The starting design was a nanobody (VHH) directed at the thiol:disulfide interchange protein DsbG of Xanthomonas cissicola. Its CDR loops gripped two loops of the target, while framework side chains lay along a neighbouring helix. All structures and effects described here came from a prediction model, and real binding may differ.

Target sequence: EILGVSIYVFVDPTCQYCHRLMSMVRPYIAAGTLQVRWLPVAILSSRSPGLAEAMYKAPNVAQAIQSVSTNMLKPVPESEAIRLQLAQNLLAMRDTGQTGVPLVVYRVGQRVVIKSGVPTDAELVALAGGAK

Starting nanobody: QVQLVESGGRLVQTGGSLRLSCAASGDTFGINLMGWFRQAPGKEREFVAAIWRSDGSTYYADSVAGRFTISRDNAKNTVALQMNSLKPEDTAIYYCAAIKGLGGGRFDLYWGQGTQVTVSS

This is the structural model for those sequences.
Amino acid sequence: EILGVSIYVFVDPTCQYCHRLMSMVRPYIAAGTLQVRWLPVAILSSRSPGLAEAMYKAPNVAQAIQSVSTNMLKPVPESEAIRLQLAQNLLAMRDTGQTGVPLVVYRVGQRVVIKSGVPTDAELVALAGGAK
Amino acid sequence: QVQLVESGGRLVQTGGSLRLSCAASGDTFGINLMGWFRQAPGKEREFVAAIWRSDGSTYYADSVAGRFTISRDNAKNTVALQMNSLKPEDTAIYYCAAIKGLGGGRFDLYWGQGTQVTVSS
């Protein structure tokens, strides 16, 4: 049994398009019809690593994502662990062949789907509906 | 298009030092971040060090922190990796990488062809 469709989203915490996607998925996450694993990368700003650390230290992922998407999250000194994760995420993006954030990755059956950019509302509705 | 050319890799003894250099040429406007990755035989490519163009902030993998130093010369679009206290575990092909921002969340990721570092016992 699967409750909610899982997607992976590569984001740079300073990217306005990533912030838009964060806002768009919020009602689906709250409804439990979509599960998002956020994979930060540090490619647009030297502030991105510290924002990624602040996201991971947050006790509530939903609040952290809301704070990032509204530019209310303050960066903090990044740990070695987050530096390694950021590097691993960048290499994973390289392996998709895509060079832009946000990057959405999910499965349909055995097939991996890679969507560059912000999905349309219709695409998100379809994704969330597939969890049933 | 950006070309990255590494130099400086060679055979050194354990405890030795080595300085790698990477020069970026071509359409280098917009390069935000330069750095080094390495790949040992049979292993996945792993992060070593990076430096931001804008403020010179540096990052290091824990395995090299305190032993390696990354530095930059923005006027020449070069980055260097000073490697001290080398261990056999540092043996790898070292790749220079650069990220060029294109706006709107888009970027290009460039890799050099690599330079071999071998640390003998």

Residues are numbered sequentially along each chain, without an antibody numbering scheme. The nanobody's N32, W52 and D55 met the target loop from A42 to S46, and its G105 and F107 met the loop from T99 to V101. Its F37, F47, L109 and W111 covered the helix bearing A87, L90, L91 and R94. This design was the first template, and each candidate that scored above the template replaced it.

The first candidate carried S54D in CDR2, where the serine grazed the target's S46. Predicted binding was essentially unchanged, and the template stayed. The aspartate formed hydrogen bonds to the side chain and backbone of S46, but these may only have replaced equally good bonds to water.

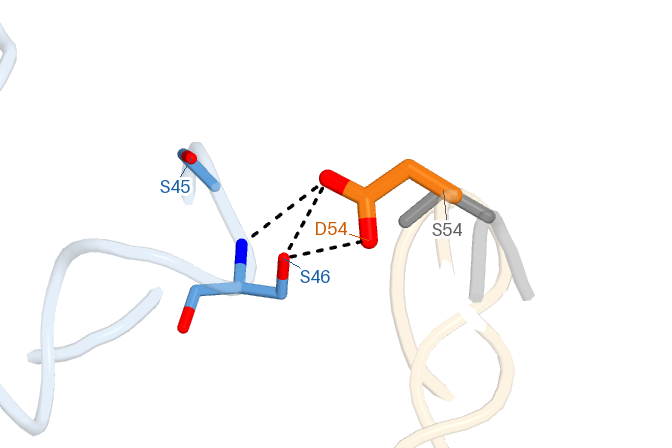
S54D beside the target's S45 and S46, with the old side chain in gray, the new one in orange and target residues in blue. Each close-up shows one of several predicted models, with close polar atoms joined by dashes; the discussion ignores those that don't recur across predictions.

G30S, W52Y and L102R were tried together. G30 in CDR1 and L102 in CDR3 had no lasting contact with the target, while W52 in CDR2 lay along its A42 to S46 loop. The candidate scored far below the template and could not be placed reliably. Shrinking the tryptophan was a plausible cause, although the three mutations were not separated here.

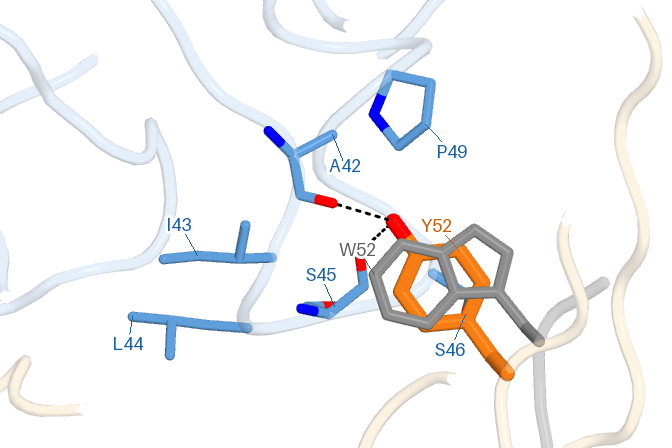
W52Y with the target's A42 to S46 loop and P49.

Y59D replaced a CDR2 tyrosine that rested against the target's P49, E78 and R83. The mutation was predicted to boost binding and joined the template. D59 itself sat near the like-charged E78, which would hardly explain a gain. However, the nanobody's D62 acquired a salt bridge with R83, so removing the ring may have freed that arginine to pair with an acid.

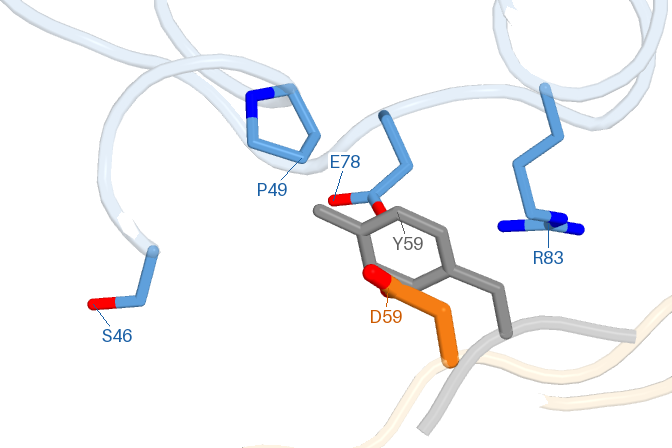
Y59D with the target's S46, P49, E78 and R83.

In CDR3, F107L altered a residue whose ring nestled among the target's I43, L90, M93, T99 and G100, and whose backbone was hydrogen-bonded to T99. Predicted binding was greatly reduced, and no dependable complex emerged. Leucine is hydrophobic too, but probably could not fill this pocket as a flat ring did.

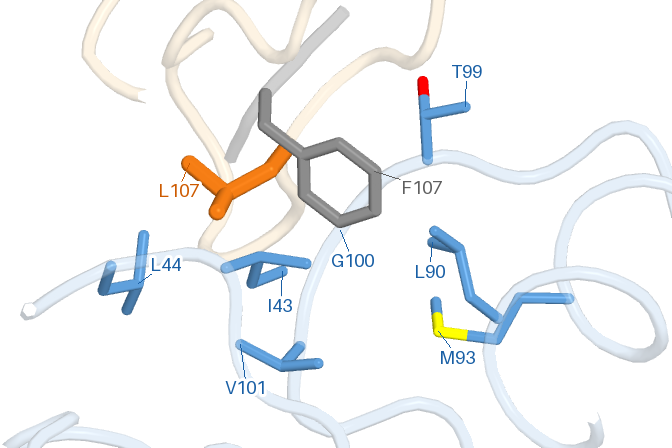
F107L laid onto the earlier design's pose, among the target's I43, L90, M93, T99 and G100.

The next mutation was L33R in CDR1, where the leucine only brushed the target's A42. This candidate scored above the template and took its place. The arginine donated a hydrogen bond to the backbone of A42, and the nanobody's W52 gained contact with the target's P49. A long polar side chain apparently suited a backbone carbonyl that leucine could not satisfy.

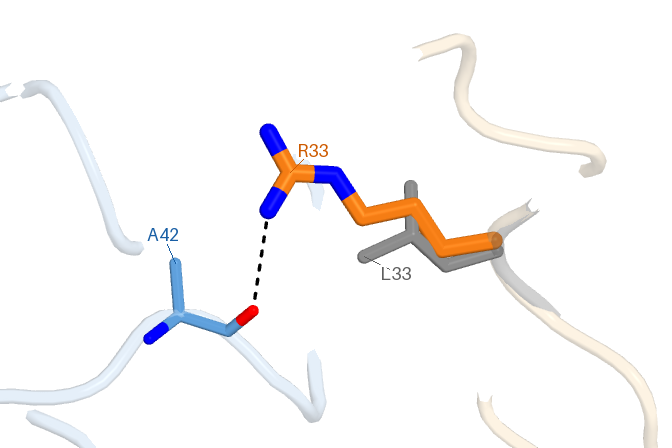
L33R beside the target's A42.

Another candidate combined S57P, F107Y and D108A. S57 in CDR2 and D108 in CDR3 lightly touched the target's S46 and T99, respectively, while F107 occupied the pocket between I43 and M93. The combination was predicted to diminish binding sharply and gave no trustworthy arrangement. A tyrosine hydroxyl may have been unwelcome in the pocket, but the proline or the lost aspartate could also have contributed.

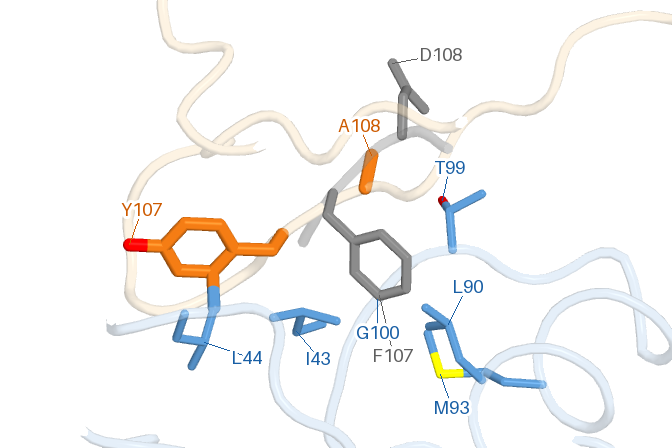
F107Y and D108A near the target's I43, L90, M93, T99 and G100.

D108S changed that same aspartate, with its marginal contact to the target's T99, on its own. The candidate scored about level with the template and was not kept. The serine had no persistent partner, suggesting that the acid had contributed little.

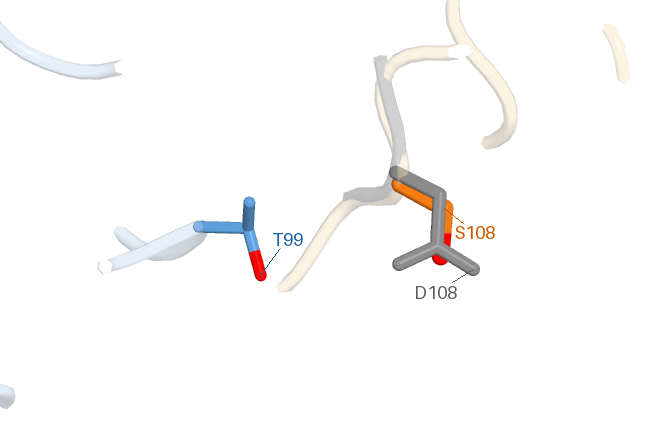
D108S beside the target's T99.

N32Y exchanged a CDR1 asparagine that was hydrogen-bonded to the backbone of the target's I43. The result fell far below the template, with the nanobody's position left uncertain. The bulky ring probably could neither fit the space nor reproduce the short amide's bond.

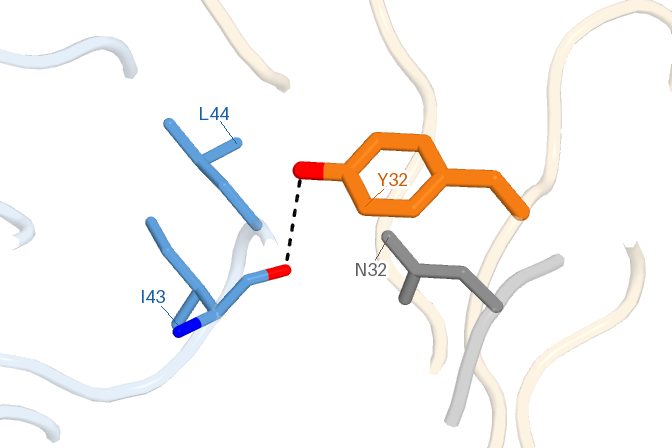
N32Y with the target's I43 and L44.

F107N returned to the phenylalanine lodged against the target's I43, L90 and M93. Predicted binding dropped steeply, and the model found no convincing placement. A small polar amide would leave these hydrophobic surfaces poorly covered, consistent with the need for size and shape suggested by leucine.

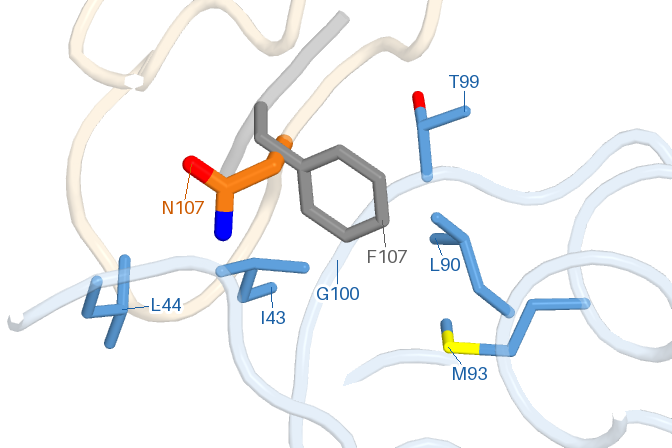
F107N laid onto the earlier design's pose, among the target's I43, L90, M93, T99 and G100.

W52H changed the tryptophan that now spanned the target's A42 to S46 loop and P49. It was predicted to diminish binding severely, and the complex was too uncertain to interpret. Histidine's smaller, more polar ring presumably could not cover the same stretch.

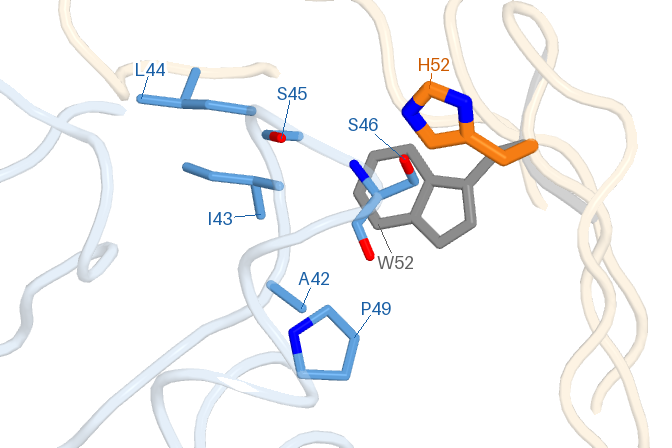
W52H laid onto the earlier design's pose, with the target's A42 to S46 loop and P49.

With S54N, the serine skirting the target's S46 became an amide. Predicted binding stayed much the same, so the serine remained. The asparagine made no lasting contact, and as with aspartate, the position seemed to matter little.

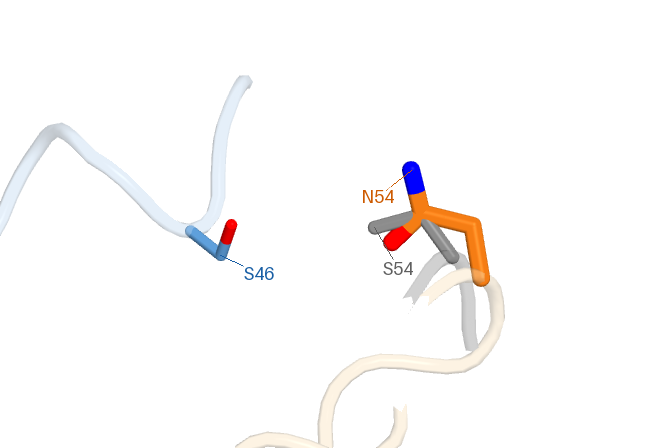
S54N beside the target's S46.

S54E, T58P and G101L came as a set. S54 had its faint contact with the target's S46, while T58 in CDR2 and G101 in CDR3 had no regular partners. Predicted binding was improved, and all three entered the template. Neither E54 nor P58 engaged the target, but the nanobody's L101 settled against the target's L44. That hydrophobic contact was a plausible source of the gain, though none of the three mutations was tested alone.

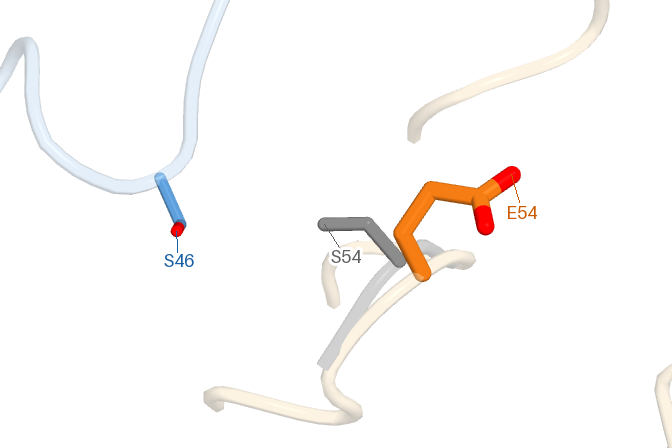
S54E beside the target's S46.

G105D added a side chain to a CDR3 glycine whose backbone was hydrogen-bonded to that of the target's V101. The candidate scored below the template. The backbone bond survived, the aspartate pressed against the target's C15 and Y17, and the nanobody's D62 gained a backbone hydrogen bond to E80. These additions may have been outweighed by crowding or by the cost of partly burying a charge.

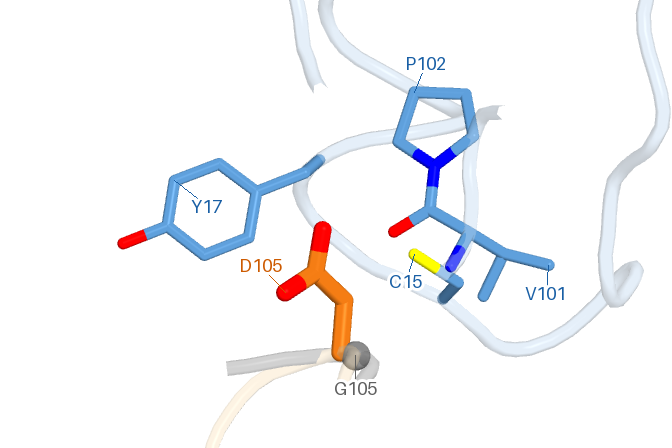
G105D with the target's C15, Y17, V101 and P102.

G105L put a hydrophobic residue in place of the same glycine, opposite the target's V101. Predicted binding was reduced by a wide margin. The leucine also kept the backbone bond and met C15 and Y17, and the bond from D62 to E80 reappeared, but the nanobody's L101 lost the target's L44. Since both substitutions did harm, the loop probably depended on glycine's small size or conformational freedom.

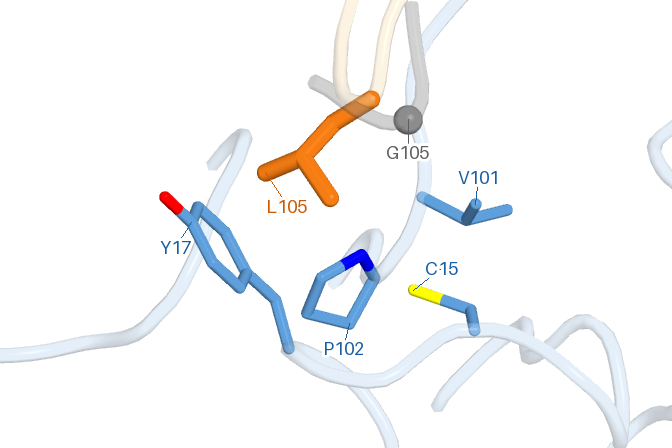
G105L with the target's C15, Y17, V101 and P102.

W52Y was then made alone, replacing the ring that covered the target's A42, I43, S45, S46 and P49. It scored far below the template. The tyrosine formed hydrogen bonds to the backbone of A42 and S45, but lay against only S45 and S46. Elsewhere, the nanobody's D59 met R83 and its D62 bonded to E80, while its F107 lost L90. As histidine had suggested, polar groups seemed unable to replace tryptophan's broad surface.

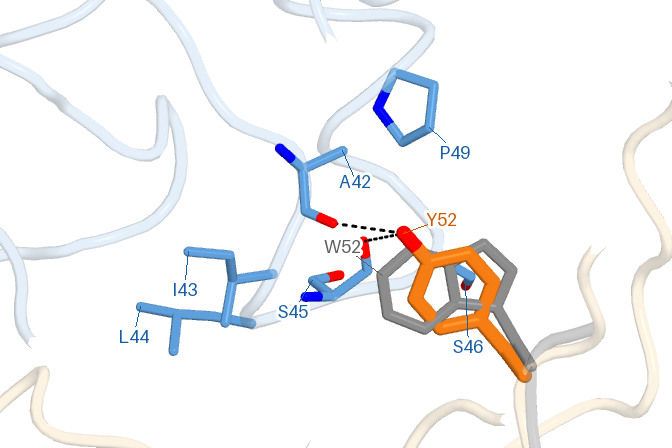
W52Y with the target's A42 to S46 loop and P49.

The best design therefore carried L33R, S54E, T58P, Y59D and G101L. It scored far above the starting design, and its interface was predicted with confidence.

Final nanobody: QVQLVESGGRLVQTGGSLRLSCAASGDTFGINRMGWFRQAPGKEREFVAAIWREDGSPDYADSVAGRFTISRDNAKNTVALQMNSLKPEDTAIYYCAAIKLLGGGRFDLYWGQGTQVTVSS

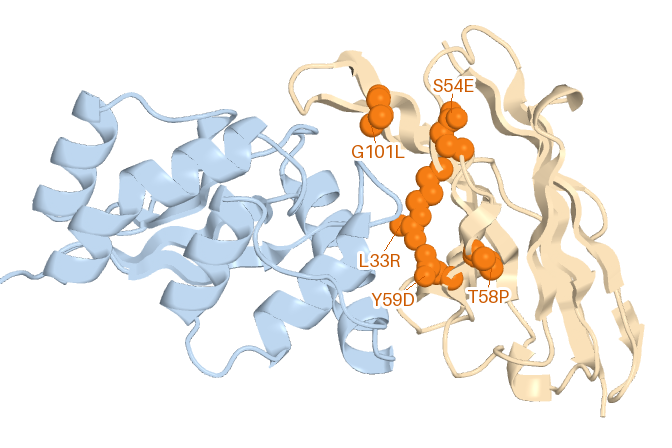
The final complex, with the target in pale blue, the nanobody in pale orange and side chains that differ from the start as orange spheres.

Against this target, the predictions favored a binder with phenylalanine at 107 to fill the pocket of I43, L90 and M93, and tryptophan at 52 to cover the A42 to S46 loop. That loop's backbone suited hydrogen-bond donors, a compact asparagine at 32 and a long arginine at 33, while glycine at 105 allowed a close backbone pairing with the target's V101. Aspartate was preferred to tyrosine at 59, possibly because it let the binder's D62 pair with R83. Leucine at 101 against the target's L44 was promising, though never isolated. The binder's F37, F47, L109 and W111 covered the helix in both the starting and final designs but were not varied, and positions 54 and 108 appeared tolerant. The predictions argued against smaller or more polar residues at 52 and 107, and against added bulk at 32 and 105, even where a mutation brought new contacts.